Engineer: A phenylalanine on a target helix, facing aromatic rings from two binder loops, marks this site. The target is a DUF732 domain-containing protein from Intrasporangiaceae, and the binder is a nanobody, numbered sequentially along its chain.

Target: MALGAATALFALVTLSACSSTDEPSATTEQKQSADANAPQSASADRREQFLPLLRKYHDQLTWPPGRDVTPDEMWQGIAPNSGQVVLDDTAAQGEVGFRNLCAWALTAIDTVKAAKDTADVRKGLLQSQKLMPGGEAFSQAMADELVLDNIEKTQQFVAANKCDDSS

Starting nanobody: QVKLEESGGGLVQAGRSLRLSCAASEHLSSIFLVGWFRQAPGKERESVAVIYNGEISISYADSVKGRFTISRDNAKKTLYLQMNSLKPEDTAVYYCAAFDTRYVASFSWGQGTQVTVSS

Modelled complex:
């Protein structure tokens, strides 16, 4: 009789029952699901696909002498968390722009402490905004304070973002 | 990654006011940059109002200074944009954005809310 068809519906019901009790197991395994999106072989594949994007944007910016952060160095910092973020063109643009801004901010602090002219570092801070939509006002604020040899905002940026925190 | 959802857009007469809200999945004070951006048809996305380092510094686009005010409620994980004296030129899709530097330095964007200012 039609209870054979009800047997198929029992399979559907068991799926529903598992879902309805999902709260404890699904919640505790949410961390595992996020980690499952980043298997080890996928990590190597992500590097291979992302590194060219980092290089593309890296080459569009000017880097301060002695503080060029290479695409490989950027990847080393990203790799531990690479499976938790979408690594697309926009992510590469933002990462490169941010690392460039950090490099120029550190250089600006050195320049002011050495009582040297700030024109080049102000220019460097401003050109980083090419890759940081929304960062224009902040880059300008740092560049503006340097006209008066003030590094307060620049020091806050470096500290808050651990710009000098290399691995 | 921070998740963001805008609300409060709509059609409004020039000279009137509107308040946008952005619900975030995390406390806003722990994120380096949070702000509002807008994109008018056929134009590039531009910053409107930005908070840096949990209100250490706030910056506005020149076109909105004195009319728009950004604020946040960290307890509610909500970012606001109060838009006063609206002009037809303010017509755009408004986006909430966060630049989180704690993991991978990248922007997270909401899906946008339309603001249309009629003359």
């Amino acid at each position: 009789m039609a209870l054979g068809a009800a047997t198929a519906l029992f399979a559907l019901v068991t799926l529903s029952a598992c879902s309805s009790t999902d709260e404890p197991s699904a919640t505790t395994e949410q961390k595992q699901s996020a980690d499952a999106n980043a298997p080890q072989s996928a990590s190597a594949d992500r590097r291979e696909q992302f590194l060219p994007l980092l290089r593309k944007y890296h080459d569009q910016l000017t880097w301060p002498p002695g503080r060029d952060v290479t695409p490989d160095e950027m990847w080393q910092g990203i790799a531990p968390n690479s499976g938790q973020v979408v690594l697309d063109d926009t992510a590469a643009q933002g990462e490169v722009g941010f690392r460039n801004l950090c490099a120029w901010a550190l250089t600006a602090i050195d320049t002011v402490k050495a009582a040297k002219d700030t024109a080049d570092v102000r220019k460097g801070l401003l050109q980083s905004q090419k890759l940081m939509p929304g960062g224009e006002a902040f880059s300008q604020a740092m560049a503006d304070e340097l006209v008066l040899d003030n590094i307060e905002k620049t020091q806050q940026f470096v500290a808050a973002n651990k710009c000098d925190d290399s691995s | 990654q921070v998740k963001l959802e805008e609300s409060g857009g709509g059609l409004v007469q020039a000279g009137r006011s509107l308040r946008l809200s952005c619900a975030a999945s995390e406390h806003l004070s722990s994120i380096f940059l949070v702000g509002w951006f807008r994109q008018a048809p056929g134009k590039e996305r531009e910053s409107v109002a930005v908070i840096y380092n949990g209100e250490i510094s706030i910056s506005y686009a020149d076109s909105v200074k004195g009319r728009f005010t950004i604020s946040r409620d960290n307890a509610k994980k909500t970012l606001y944009l109060q838009m006063n004296s609206l002009k037809p030129e303010d017509t755009a899709v408004y986006y909430c954005a966060a630049f989180d530097t704690r993991y991978v330095a990248s922007f997270s964007w909401g899906q946008g809310t339309q603001v249309t200012v009629s003359s």

Analyst: That is target Phe138, met by binder Phe32 in CDR1 and Tyr52 in CDR2. The third binding loop, CDR3, lies against target Glu95 and Phe98. All structures and binding changes here are computed, not measured.

Engineer: Does serine in place of Thr101, with tyrosine in place of Val104, raise, lower or preserve binding?

Analyst: It lowers predicted binding. In CDR3, Ser101 keeps the hydrogen bond to target Asn161, but Tyr104 leaves target Val85 for Gly77 and Arg99. The binder shifts, and its Ala105 loses a backbone hydrogen bond with target Glu95. The ring may be too bulky, though neither substitution is isolated.

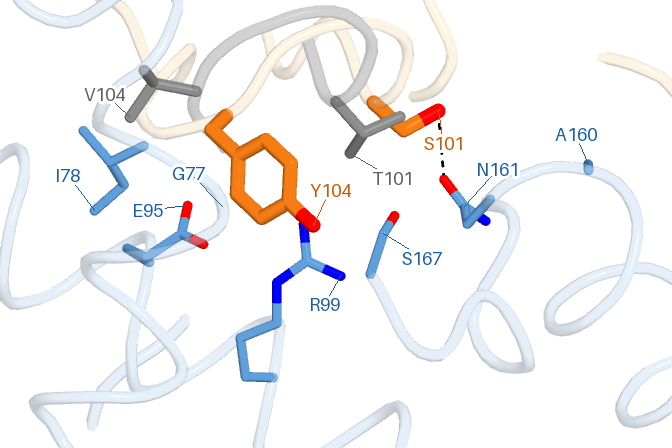
Serine in place of Thr101 and tyrosine in place of Val104, with old side chains gray, new ones orange, and target residues including Ile78, Glu95 and Asn161 blue. Only one of the repeated predictions is pictured each time, with dashes for its possible hydrogen bonds; the text follows the consensus of the predictions, so the two can differ.

Engineer: How would you sum up asparagine in place of Tyr52?

Analyst: A large predicted decline. Tyrosine rests against target Phe138 and hydrogen-bonds to its backbone. The mutant cannot be placed reliably, so asparagine's contacts are unknown.

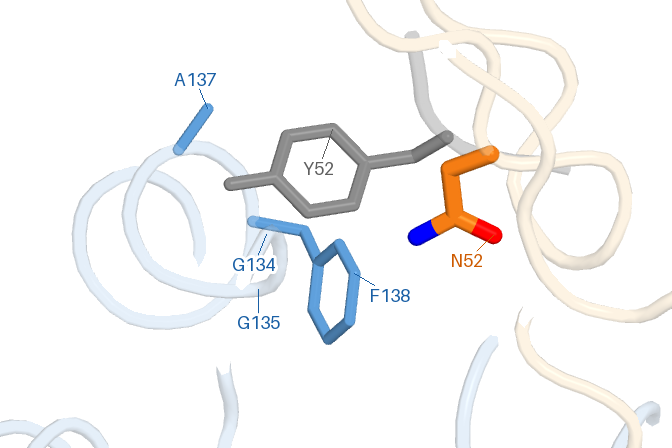
Asparagine in place of Tyr52, with target Ala137 and Phe138.

Engineer: What happens with proline in place of Thr101?

Analyst: Predicted binding falls sharply. Threonine touches target Phe98 and hydrogen-bonds to Asn161, while the mutant has no dependable pose. Proline lacks the hydroxyl and restricts the backbone, which could distort CDR3.

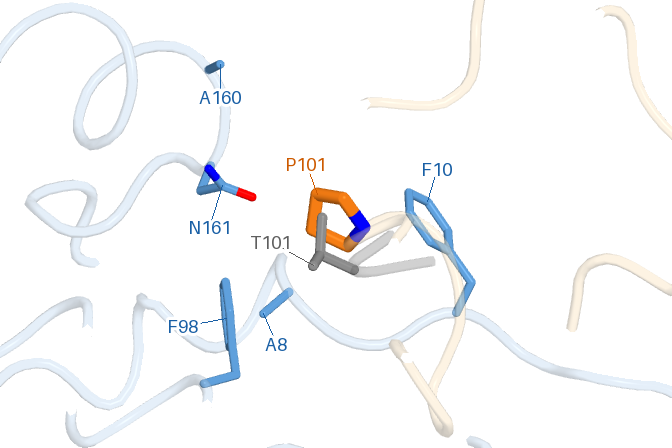
Proline in place of Thr101, with target Phe98, Ala160 and Asn161.

Engineer: Does leucine in place of Phe32 raise, lower or preserve binding?

Analyst: It roughly preserves predicted binding, so the starting sequence remains the working design. Phenylalanine contacts target Phe138, Phe157 and Asn161, whereas leucine meets Phe98. Binder Leu33 and Val50 also reach target Gly134, perhaps compensating.

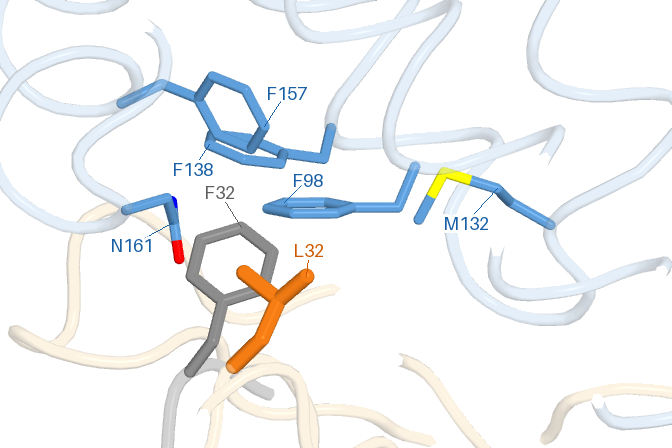
Leucine in place of Phe32, with target Phe98, Phe138 and Phe157.

Engineer: Your short verdict on aspartate in place of Tyr52?

Analyst: A predicted improvement, and this becomes the working design. Aspartate gives up the hydrogen bond but still touches target Phe138. The binder resettles, bringing its Phe32, Val50 and Ile56 against target Phe98, Gly134 and Phe138, respectively. A smaller residue may permit that fit, but similarly sized asparagine fares badly, so charge may matter too.

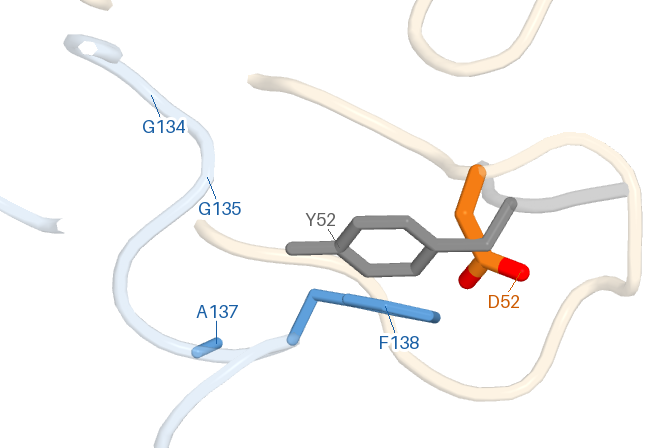
Aspartate in place of Tyr52, with target Gly134 and Phe138.

Engineer: What happens with alanine in place of Asn53 and tryptophan in place of Thr101?

Analyst: Binding is expected to drop steeply. Alanine loses asparagine's faint contact with target Ala160 and Asn161. Tryptophan keeps target Phe98 and adds Lys162, and the binder moves. Its bulk might force that movement, but either substitution could be responsible.

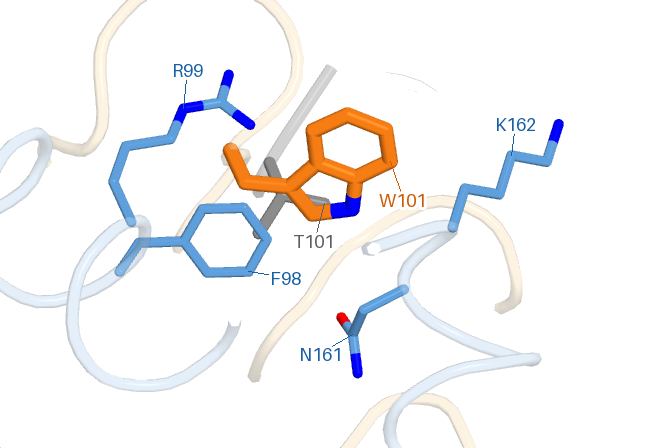
Tryptophan in place of Thr101, with target Phe98 and Lys162.

Engineer: Which way does binding move with isoleucine in place of Ala105 and threonine in place of Ser106?

Analyst: Far lower, in the prediction. Ala105 hydrogen-bonds to target Glu95 through its backbone, whereas isoleucine only leans on that residue. Binder position 106 moves from target Ala91 to Val85 as the pose changes. Both new side chains branch close to the backbone and may crowd this close approach.

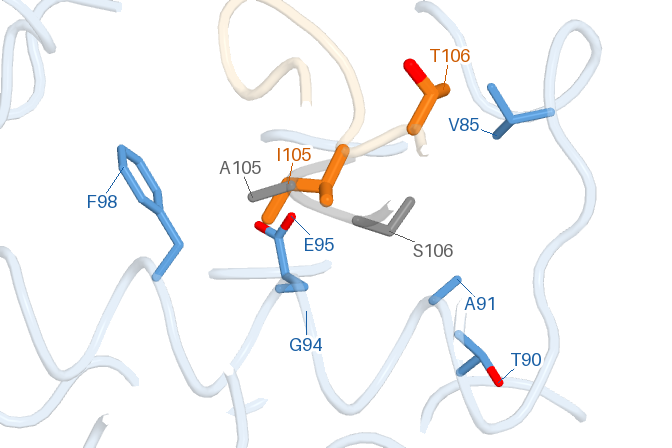
Isoleucine in place of Ala105 and threonine in place of Ser106, with target Val85, Ala91 and Glu95.

Engineer: In brief, asparagine in place of Val104?

Analyst: A predicted decline. Valine sits among target Ile78, Val85, Ala91 and Glu95, and asparagine retains only the isoleucine and valine. A polar amide probably suits this largely hydrophobic patch poorly.

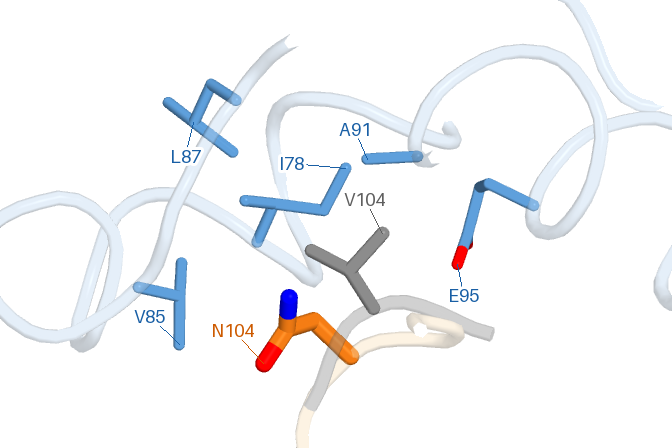
Asparagine in place of Val104, with target Ile78, Val85, Ala91 and Glu95.

Engineer: What happens with leucine in place of Asn53?

Analyst: Predicted binding goes down. Asparagine grazes target Ala160 and Asn161, leucine grazes only Ala160, and binder Ser57 loses target Ala137. Such small contact changes do not clearly explain the result.

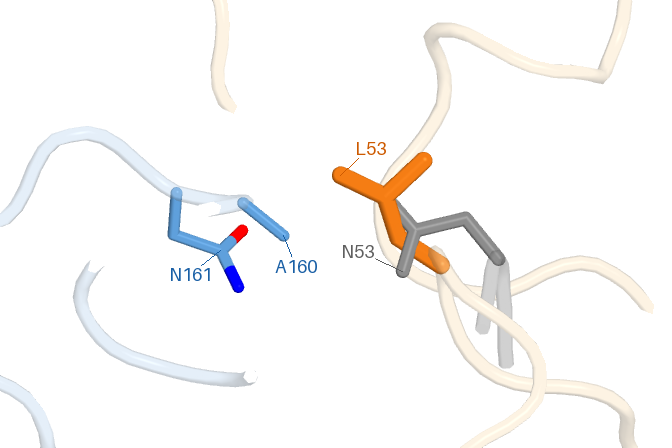
Leucine in place of Asn53, with target Ala160 and Asn161.

Engineer: Does histidine in place of Phe32 raise, lower or preserve binding?

Analyst: It greatly lowers predicted binding. In the working design, phenylalanine nestles among target Phe98, Leu101, Phe138, Phe157 and Asn161. The mutant yields no trustworthy pose, and histidine's ring may be too polar for that cluster.

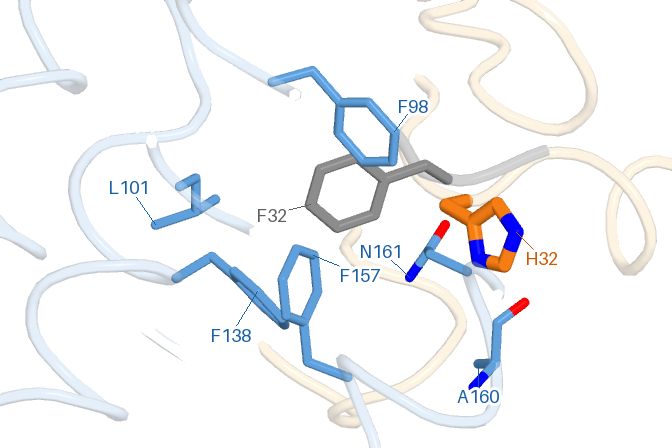
Histidine in place of Phe32, overlaid on the earlier design's pose, with target Phe98, Phe138 and Phe157.

Engineer: And your verdict on tyrosine in place of Phe32?

Analyst: A computed decline. Tyrosine keeps target Phe157 and Asn161 and adds Ala160, but loses Phe98, Leu101 and Phe138. Burying a hydroxyl is costly, which may displace the ring in this design.

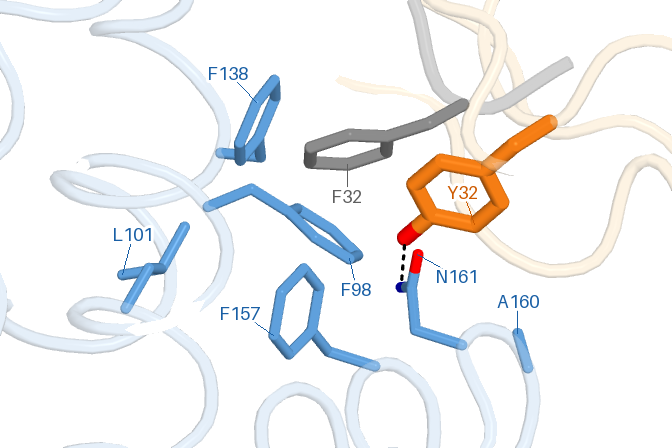
Tyrosine in place of Phe32, with target Phe98, Phe157 and Ala160.

Engineer: What happens with serine in place of Asp52?

Analyst: Modelled binding falls a long way. Serine still touches target Phe138, but binder Phe32, Val50 and Ile56 lose the contacts that arrive with aspartate. This suggests that aspartate acts through the fit of its neighbours.

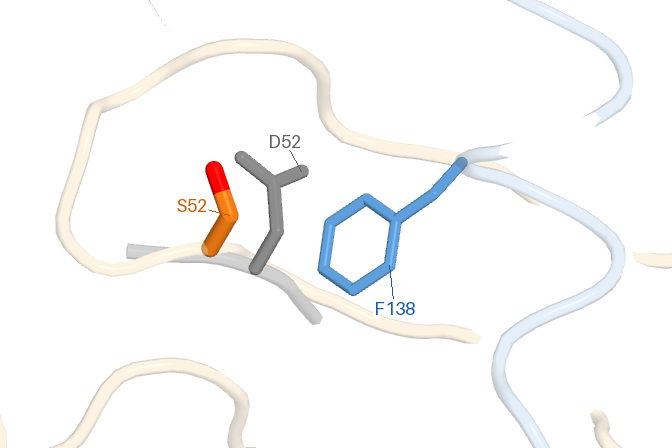
Serine in place of Asp52, with target Phe138.

Engineer: Which way does binding go with leucine in place of Ile31 plus serine in place of Asp52?

Analyst: It is predicted to be far weaker than in the working design. Ile31, in CDR1, has no consistent target contact, and the mutant's placement is uncertain. Serine alone already costs a lot, and leucine offers no evident rescue.

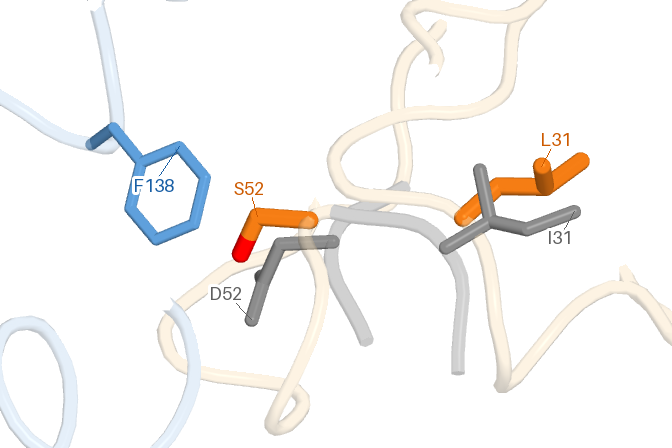
Leucine in place of Ile31 and serine in place of Asp52, with target Phe138.

Engineer: How would you sum up glutamate in place of Asp52?

Analyst: A large predicted decline. Glutamate keeps the charge and still meets target Phe138, but the binder shifts, losing contacts from its Phe32, Val50 and Ser57 to target Phe98, Gly134 and Ala137, respectively. Charge alone seems insufficient, and the extra length may spoil the fit.

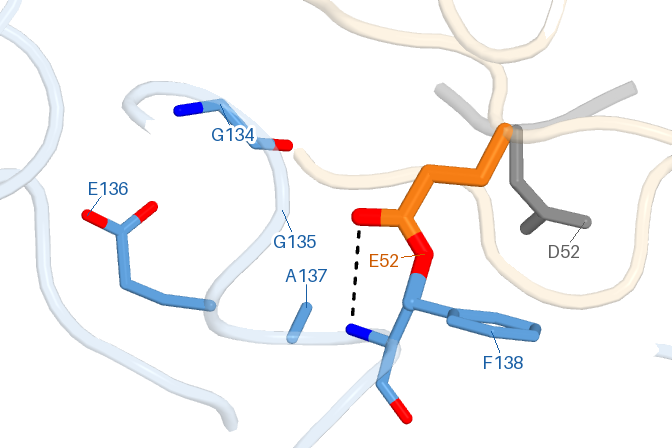
Glutamate in place of Asp52, with target Gly134, Ala137 and Phe138.

Engineer: What happens with tryptophan in place of Phe107?

Analyst: Predicted binding goes up, and Trp107 joins Asp52 in the working design. Phenylalanine at this CDR3 position simply rests on target Pro133, while tryptophan hydrogen-bonds to that proline's backbone. Its ring NH supplies a donor that phenylalanine lacks, plausibly explaining the gain.

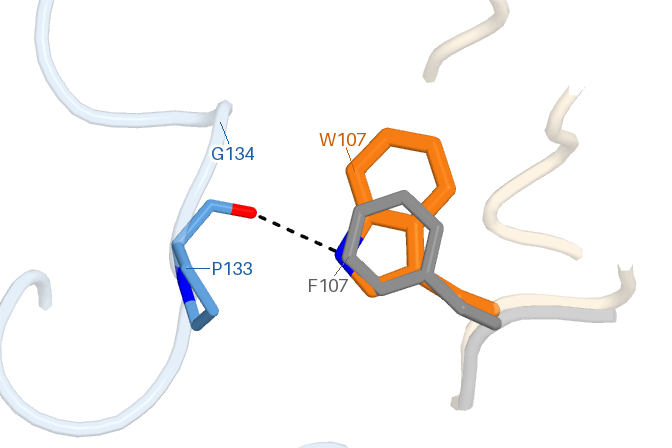
Tryptophan in place of Phe107, with target Pro133 and Gly134.

Engineer: Does tyrosine in place of Phe32, with methionine in place of Ile56, raise, lower or preserve binding?

Analyst: It raises predicted binding, and both are kept. Tyrosine retains target Phe98, Met132, Phe157 and Asn161 but loses Leu101 and Phe138. Isoleucine touches target Phe138 and Lys153, whereas methionine has no stable partner. Binder Leu33 and Val50 now cover target Phe138, and binder Glu55 reaches target Gln156. Tyrosine alone is unfavorable in the earlier design, so its effect may depend on Met56 or Trp107, and neither new substitution can take sole credit.

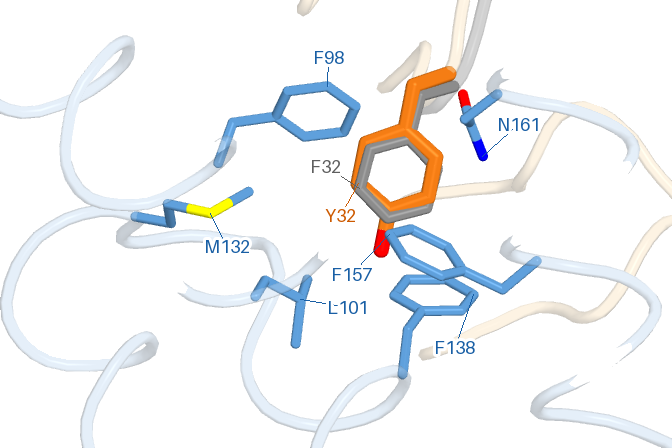
Tyrosine in place of Phe32, with target Phe98, Met132, Phe157 and Asn161.

Engineer: Which design comes out best overall?

Analyst: The one with Tyr32, Asp52, Met56 and Trp107. It is predicted to bind far better than the start, with a confidently modelled interface.

Final nanobody: QVKLEESGGGLVQAGRSLRLSCAASEHLSSIYLVGWFRQAPGKERESVAVIDNGEMSISYADSVKGRFTISRDNAKKTLYLQMNSLKPEDTAVYYCAAFDTRYVASWSWGQGTQVTVSS

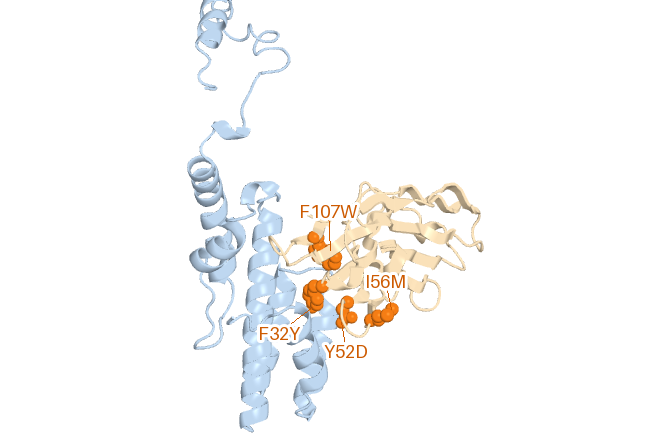
The whole final complex, with the target pale blue, the binder pale orange, and side chains that differ from the start as orange spheres.

Engineer: What does this target want from a binder?

Analyst: The predictions favor covering the target's aromatic cluster of Phe98, Phe138 and Phe157. Binder position 32 suits a largely hydrophobic side chain: phenylalanine, leucine in the starting design, or tyrosine alongside Met56 and Trp107. Aspartate is preferred at binder position 52, apparently helping its neighbours settle around target Phe138.

In CDR3, they favor keeping Thr101 against target Phe98, compact Val104 against target Ile78 and Val85, and small Ala105 and Ser106 where the backbone bonds to target Glu95. Trp107 adds a hydrogen bond to target Pro133. Binder Phe99 also meets target Phe98 and Met132, though no mutant tests it.

On the binder, the predictions argue against histidine at 32, asparagine, serine or glutamate at 52, leucine at 53, proline at 101 and asparagine at 104. Extra bulk at 101 or 104 through 106 also looks unfavorable, although that evidence comes only from paired substitutions.